Researcher: The target is an ABM domain-containing protein from Alphaproteobacteria: MICRYAFFVGTVREGMDEAMRDYVMETMLPLWRRFDGAEQVRVLFGVEQDPDGDPIPLVLAISYQDEAAMNKALESPARYEAKELLPGFFERFLDGHLLHYVMEINSFEPDRS

The starting binder is an antibody Fv: VH: EVQLVQSGAEVKKPGASVKVSCKASGYTFTYRVMHWVRQAPGQGLEWIGGIYIDIDYAVYRRKFQGRVTMTADTSTSTVYMELSSLRSEDTAVYYCARNGGGGPIGVWGQGTLVTVSS VL: DVQVTQSPSSLSASVGDRVTITCRSSQSIKDYDGFDELSWYLHKPGKAPQLLIYEASKRASGVPDRFSGSGSGTDFTLTISSLQPEDFATYYCMQGVGLIYTFGQGTKVEIK

Predicted structure:
């Protein structure tokens, strides 16, 4: 199982936090949920971070069974549709940029002793 | 089925304005960017601009900035492009266009001929 | 604005010929994901343009295998491996970085 993380790195434009969250949840998320072969889609909004770190107000995390499934999702129509919205997203909501990381998932239940 | 249906041909005099409409159907109108592209006789394709409908934000090619305005009416699923201070070189077929669901611009309206002559 | 320049402006060819058209951008056209935002279109008079290639090398749905795209950064190529009668048309490249789209000047492919 792997996850492709999209880190939206930068500063939310003044007064735009609520509008950005609404746009993400109402317009962008429906497109992300249509990625072919995705196992799970998570939208993460920043709540707190170290003061010396780069600000990351938004992370999109989409998990896949393997790299082949991820590549199929990157070829899906919804992926291009979502990418088309990114220039407007940065112009209106976020002074920043996008970084991608693909990571292996190892999940475990917590120890409850 | 996705369809983009444009308003009919226009004949204008130099200095006037023209407003071309593009009615969309078959998809969620507010989720997509609508682009405008023109072709003058004997010339290539020229992108004019595009509008992010849900956030009512338009980007224009620099040479048209100040002369073009793009708007949308979500109640009728219609985008408008208005070009002002018309000149003879603005004579062209004007297309509205949307991304084709797997790539860049791939769904086109039928085109609207705008003729600017004295 | 990013400029794109096609070469040649026109060419004459016969059915079955291999045709190559180039497109050069004035700067790198990589997008947020690191993909080259370069597309190729086919256009015939009286018809809407048809998308052939996007992201430099990906064929659009329904586009025949004889069309291929290559290149990266600033230099890109469209190749038609064996020209067919329906391929006589004008071809355009288009860059799309930052939603500010720019078409090349076009390459007219004519029957010899």
């Amino acid at each position: 199982m792997i996850c492709r993380y999209a880190f939206f790195v930068g500063t939310v434009r003044e007064g735009m936090d609520e509008a950005m969250r609404d746009y993400v949840m109402e317009t962008m998320l429906p497109l992300w949920r249509r990625f072919d072969g995705a196992e799970q889609v998570r939208v993460l909004f920043g709540v707190e971070q170290d003061p010396d770190g780069d600000p990351i107000p938004l992370v999109l995390a989409i998990s896949y069974q393997d790299e082949a499934a991820m590549n199929k999702a990157l070829e899906s129509p919804a992926r291009y549709e979502a990418k088309e919205l990114l220039p407007g997203f940065f112009e209106r909501f976020l002074d920043g940029h996008l970084l991608h990381y693909v990571m292996e998932i190892n999940s475990f239940e917590p120890d409850r002793s | 089925e996705v369809q983009l249906v444009q308003s009919g041909a226009e004949v204008k005099k130099p200095g006037a304005s023209v407003k071309v409409s593009c009615k969309a159907s078959g998809y969620t109108f507010t989720y997509r960017v609508m682009h405008w592209v023109r072709q003058a006789p004997g010339q290539g394709l020229e992108w004019i601009g595009g509008i992010y409908i849900d956030i009512d934000y338009a980007v224009y090619r620099r040479k048209f900035q100040g002369r073009v305005t793009m708007t949308a009416d979500t109640s009728t699923s219609t985008v408008y492009m208005e070009l002002s201070s018309l000149r003879s070189e603005d004579t062209a077929v004007y297309y509205c266009a949307r991304n084709g669901g797997g790539g860049p611009i791939g769904v086109w309206g039928q085109g609207t001929l705008v003729t600017v002559s004295s | 604005d990013v400029q794109v320049t096609q070469s040649p402006s026109s060419l004459s060819a016969s059915v079955g010929d291999r045709v190559t058209i180039t497109c050069r951008s004035s700067q790198s056209i990589k997008d947020y994901d690191g993909f080259d935002e370069l597309s190729w279109y086919l256009h015939k008079p009286g018809k809407a343009p048809q998308l052939l290639i996007y992201e430099a090398s990906k064929r659009a749905s329904g586009v025949p295998d004889r069309f291929s795209g290559s290149g990266s950064g600033t230099d890109f190529t469209l190749t038609i491996s064996s020209l067919q009668p329906e391929d006589f048309a004008t071809y355009y490249c288009m860059q799309g970085v930052g939603l500010i789209y720019t078409f090349g000047q076009g390459t007219k492919v004519e029957i010899k």

Where do they meet?

Modeller: Mostly on target helices, across Y23 to R34 and P77 to F93, with R4, L98 and H100 contributed by strands. Binder residues carry HC or LC for heavy or light chain, unprefixed residues are the target's, and numbering is sequential along each chain. All structures and outcomes here are computed rather than measured.

Researcher: LC Y32, in CDR-L1, rests against L86, P87, F90 and L98. Does Y to H at position 32 improve binding?

Modeller: No, predicted binding stays roughly where it was. Histidine keeps only the L98 contact, so a smaller aromatic ring may suffice.

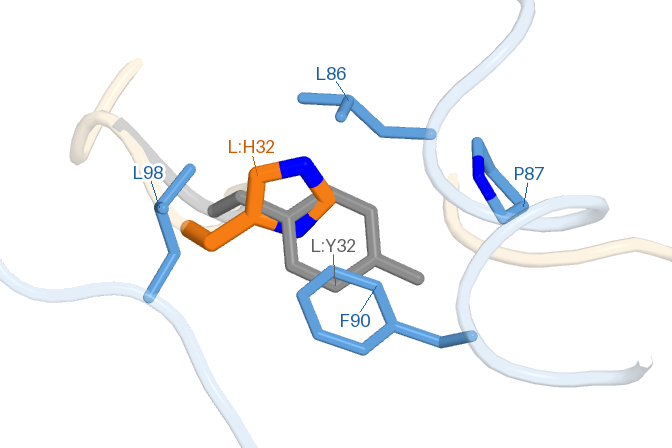
LC Y to H at position 32, with the old side chain gray, the new orange, and target L86, P87, F90 and L98 blue. Here and below, any dashes link polar atoms that lie close in one sampled model; the description keeps to bonds found in a majority of the models.

Researcher: HC Y52, in CDR-H2, touches L85, P87 and G88, hydrogen-bonding to the G88 backbone. Is Y to R at position 52 a help, a hindrance or neither?

Modeller: A predicted hindrance. The mutant cannot be placed reliably, but a flexible, charged side chain may suit this largely nonpolar patch poorly.

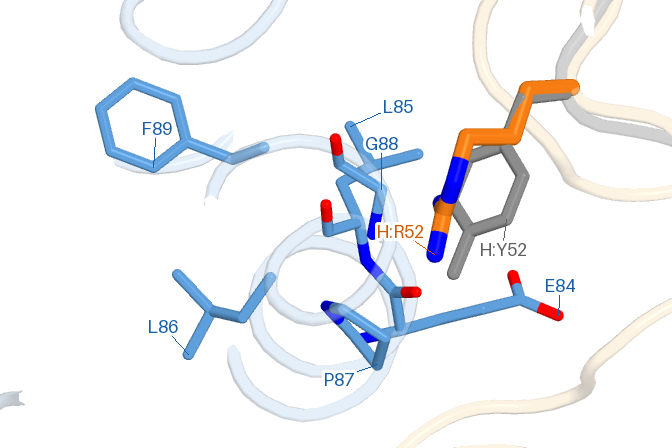
HC Y to R at position 52, overlaid on the earlier pose near L85, P87 and G88.

Researcher: HC V33, in CDR-H1, lies against E84. How does V to H at position 33 compare with the running best?

Modeller: It probably underperforms. With no dependable pose, the cause is unclear.

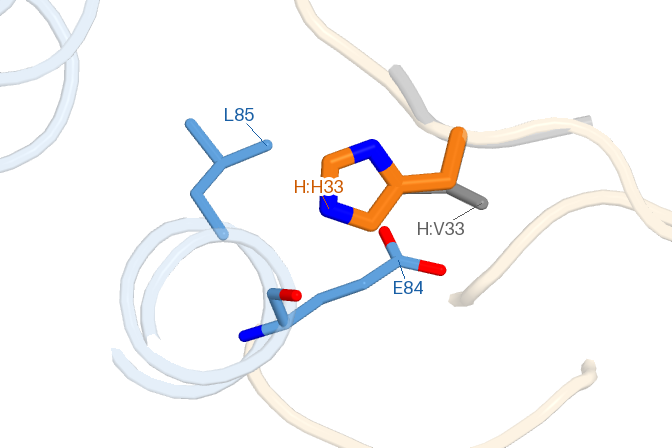
HC V to H at position 33, overlaid on the earlier pose near E84 and L85.

Researcher: Back at LC Y32, against L86, P87, F90 and L98, does Y to I at position 32 strengthen binding?

Modeller: No, predicted binding worsens. Its placement is uncertain, though a branched side chain may replace a flat ring poorly.

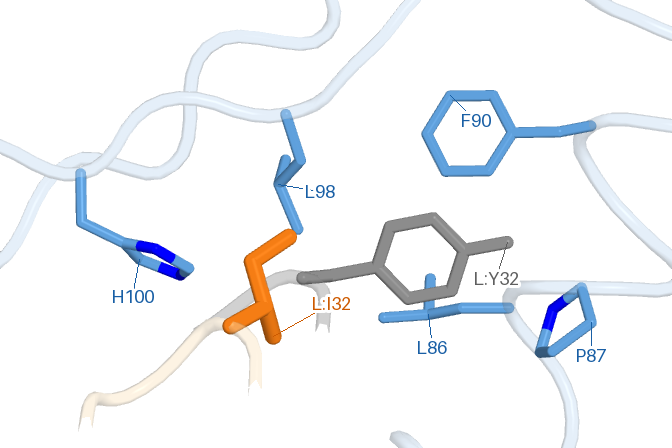
LC Y to I at position 32, near L86, P87, F90 and L98.

Researcher: What is your verdict on HC V to K at position 33, where valine meets E84?

Modeller: Neither help nor hindrance is predicted. Lysine's backbone hydrogen-bonds to E84, but no salt bridge forms, which may be why the charge adds nothing.

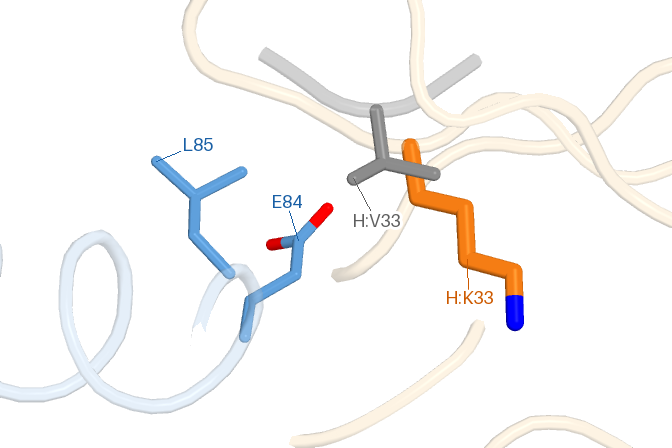
HC V to K at position 33, near E84 and L85.

Researcher: LC L99, in CDR-L3, touches P87. Does L to V at position 99 make the binder stick better?

Modeller: Yes, predicted binding improves, and this becomes the running best. Valine touches both P87 and E91. The shorter side chain may seat the loop better, although some HC contacts are lost.

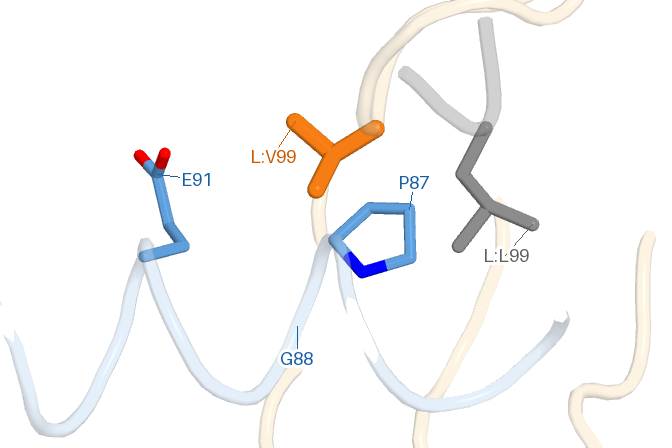
LC L to V at position 99, near P87, G88 and E91.

Researcher: HC Y52 now touches L85 and G88, retaining its hydrogen bond. How does Y to V at position 52 compare?

Modeller: It probably falls below the running best. No reliable pose emerges; valine presumably lacks the reach, and it has no hydroxyl.

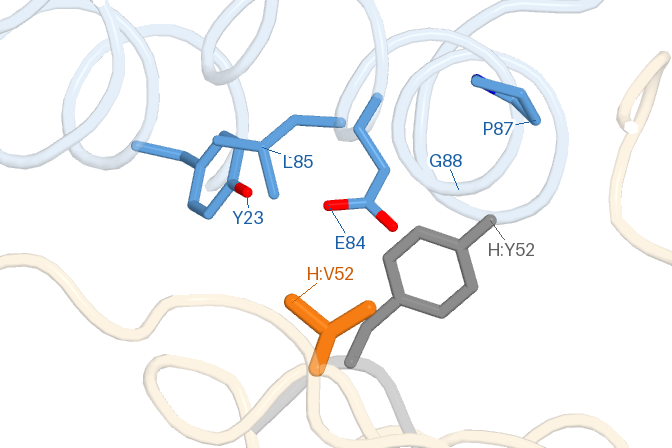
HC Y to V at position 52, near L85, P87 and G88.

Researcher: LC Y32 now contacts L86, P87 and L98, while LC V97 in CDR-L3 grazes P87. Do Y to W at position 32 and V to E at position 97 together help or hinder?

Modeller: They are predicted to hinder. Tryptophan adds K83 and F90, while glutamate finds no stable partner. Either the bulk or the charge could be responsible.

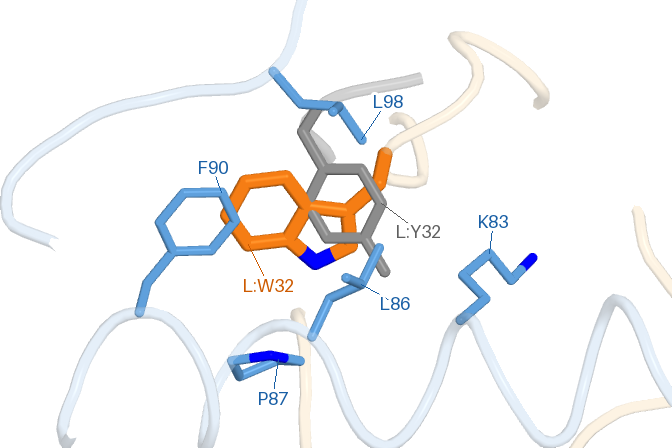
LC Y to W at position 32, near K83, L86, P87, F90 and L98.

Researcher: HC V33 touches E84 and now hydrogen-bonds to it through its own backbone; LC V99 touches P87 and E91. Does V to I at both HC position 33 and LC position 99 improve binding?

Modeller: No, modelled binding worsens. Both keep their packing partners, but that hydrogen bond disappears. Crowding is plausible, though neither edit can be singled out.

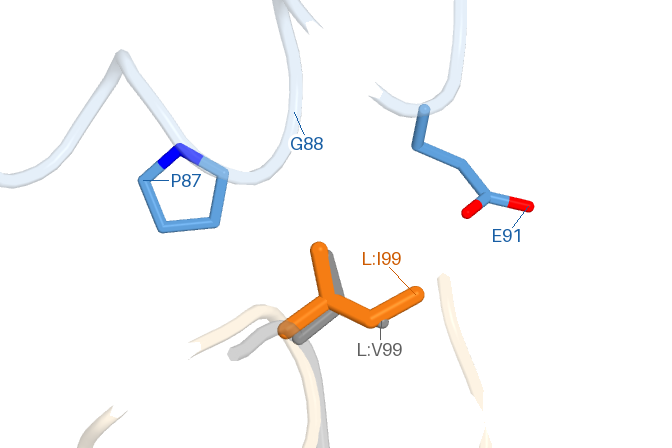
LC V to I at position 99, near P87, G88 and E91.

Researcher: LC G98, in CDR-L3, only brushes P87. Is G to E at position 98 a help or a hindrance?

Modeller: A hindrance, by prediction. Glutamate still hardly reaches P87, and E84 loses its bonds to HC R32 and HC V33 while gaining one to HC H35. Replacing glycine may shift the wider fit.

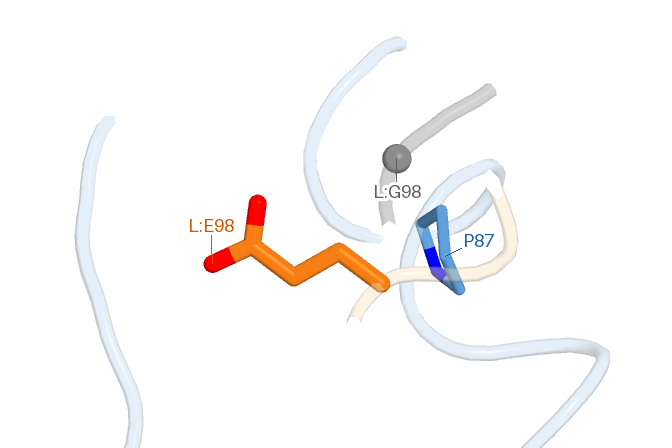
LC G to E at position 98, near P87.

Researcher: HC D54, in CDR-H2, touches Y23 and hydrogen-bonds to T27. Evaluate D to G at position 54.

Modeller: It probably outperforms the running best by a wide margin, and replaces it. Glycine merely skims Y23. Removing a side chain may relieve crowding, avoid burying a charge or let the loop turn more easily.

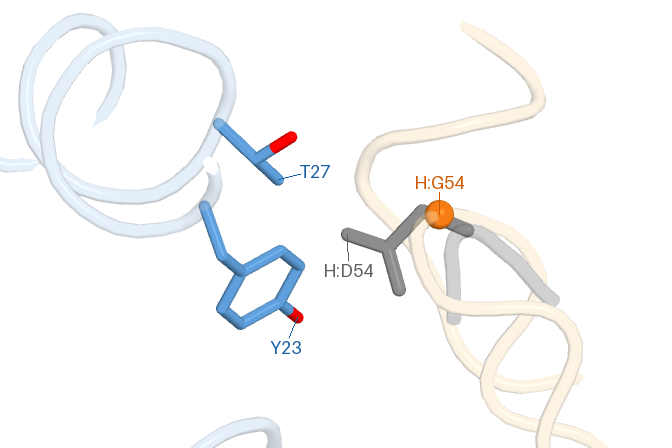
HC D to G at position 54, near Y23 and T27.

Researcher: Next door, HC I55 contacts Y23, R92 and F93. LC D33, in CDR-L1, forms salt bridges with R4 and R79 and a hydrogen bond with H100. Do HC I to L at position 55 and LC D to E at position 33 strengthen binding?

Modeller: Yes, predicted binding improves, and both are carried forward. Leucine trades R92 for G88; glutamate keeps the polar bonds and adds packing against H100. Either may refine the fit, so the credit stays with the pair.

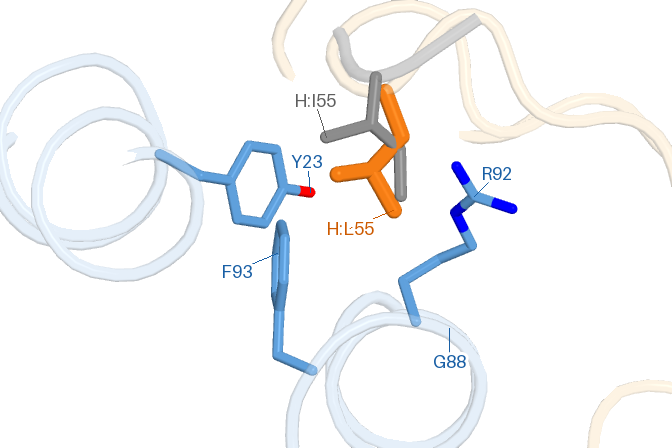
HC I to L at position 55, near Y23, G88, R92 and F93.

Researcher: LC V99 sits against P87 and E91. Does V to P at position 99 help or hinder?

Modeller: Neither, in the predictions, so valine stays. Proline keeps both contacts, suggesting that another compact, nonpolar residue serves equally.

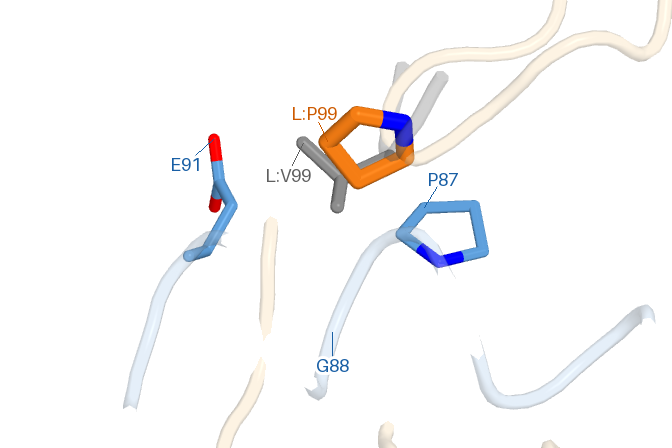
LC V to P at position 99, near P87, G88 and E91.

Researcher: HC G54 scarcely meets Y23. How does G to L at position 54 compare with the running best?

Modeller: It probably underperforms badly. Leucine reaches Y23, E26 and T27, but HC Y31 loses L31 and HC L55 loses G88. Bulk here seems to displace its neighbours.

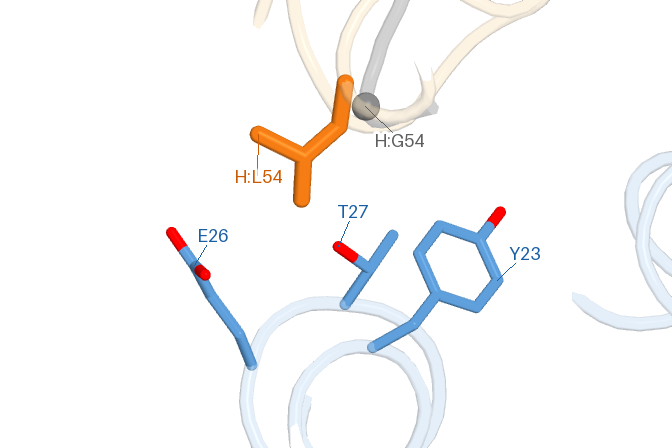
HC G to L at position 54, near Y23, E26 and T27.

Researcher: HC Y31, in CDR-H1, lies along T27, P30 and L31. Does Y to W at position 31 tighten binding?

Modeller: No, expected binding is about the same. Tryptophan covers the same residues, so its larger ring apparently adds little.

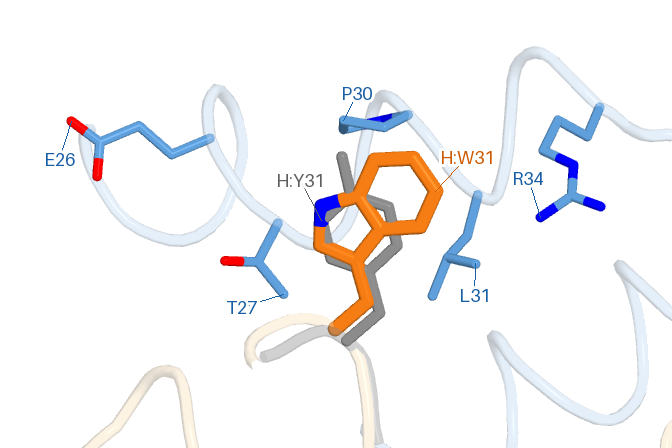
HC Y to W at position 31, near T27, P30 and L31.

Researcher: HC Y52 still touches L85 and G88 and bonds to the G88 backbone. What is your verdict on Y to L at position 52?

Modeller: A large predicted hindrance. Leucine touches G88 but loses L85 and the hydrogen bond, suggesting that hydrophobicity alone cannot replace tyrosine's ring and hydroxyl.

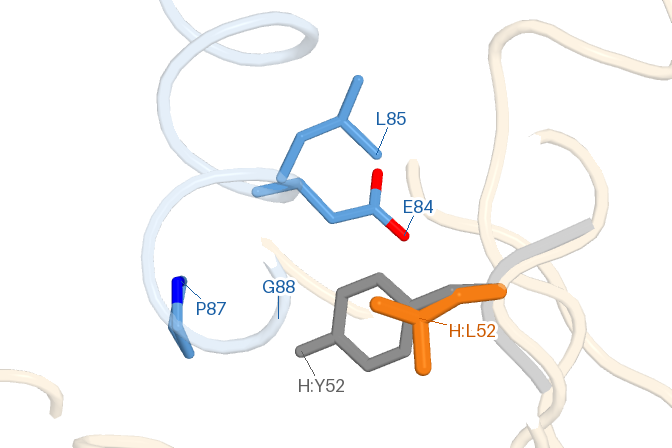
HC Y to L at position 52, near L85, P87 and G88.

Researcher: LC F35, in CDR-L1, leans on R79. Evaluate F to Y at position 35.

Modeller: It probably matches the running best, which stays unchanged. The ring still meets R79, and the hydroxyl appears to find no partner.

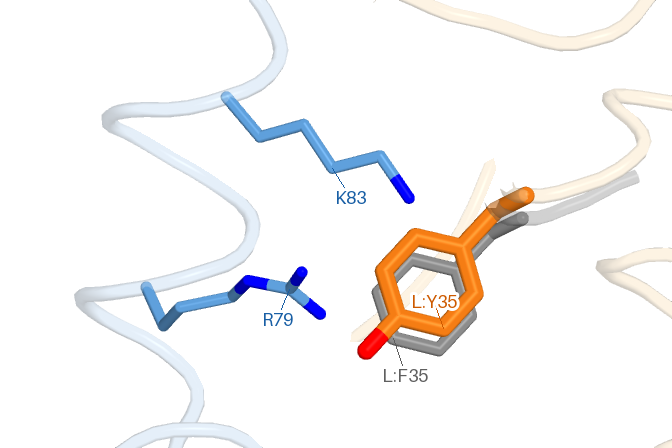
LC F to Y at position 35, near R79 and K83.

Researcher: Which design is best overall?

Modeller: The one carrying HC G54, HC L55, LC E33 and LC V99. It has a confidently modelled interface and is predicted to bind far better than the start: VH: EVQLVQSGAEVKKPGASVKVSCKASGYTFTYRVMHWVRQAPGQGLEWIGGIYIGLDYAVYRRKFQGRVTMTADTSTSTVYMELSSLRSEDTAVYYCARNGGGGPIGVWGQGTLVTVSS VL: DVQVTQSPSSLSASVGDRVTITCRSSQSIKDYEGFDELSWYLHKPGKAPQLLIYEASKRASGVPDRFSGSGSGTDFTLTISSLQPEDFATYYCMQGVGVIYTFGQGTKVEIK

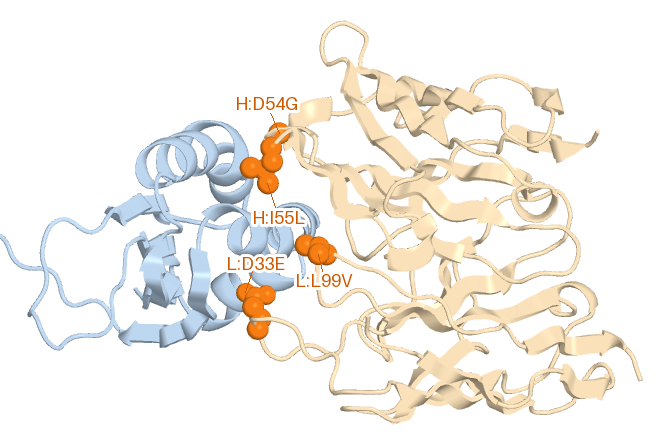
The final complex, with the target pale blue, the binder pale orange and side chains that differ from the start as orange spheres.

Researcher: What does this target want from a binder?

Modeller: The predictions favor tyrosine at HC 52 against L85 and G88, glycine at HC 54 beside Y23, and compact valine or proline at LC 99 against P87 and E91. They favor HC L55 near F93 and LC E33 near R4, R79 and H100 as a pair. Aromatic rings serve at HC 31, LC 32 and LC 35, with some latitude in which ring.

The modelled interface also matches charges: HC R32 meets E81 and E84, while LC D31, LC E37 and LC E55 meet K83, though no mutant tests these.

The predictions argue against replacing HC Y52, and against aspartate or leucine at HC 54, histidine at HC 33, isoleucine at LC 32 and glutamate at LC 98. Beside Y23 and T27, they favor leaving room at HC 54 over filling it with extra contacts.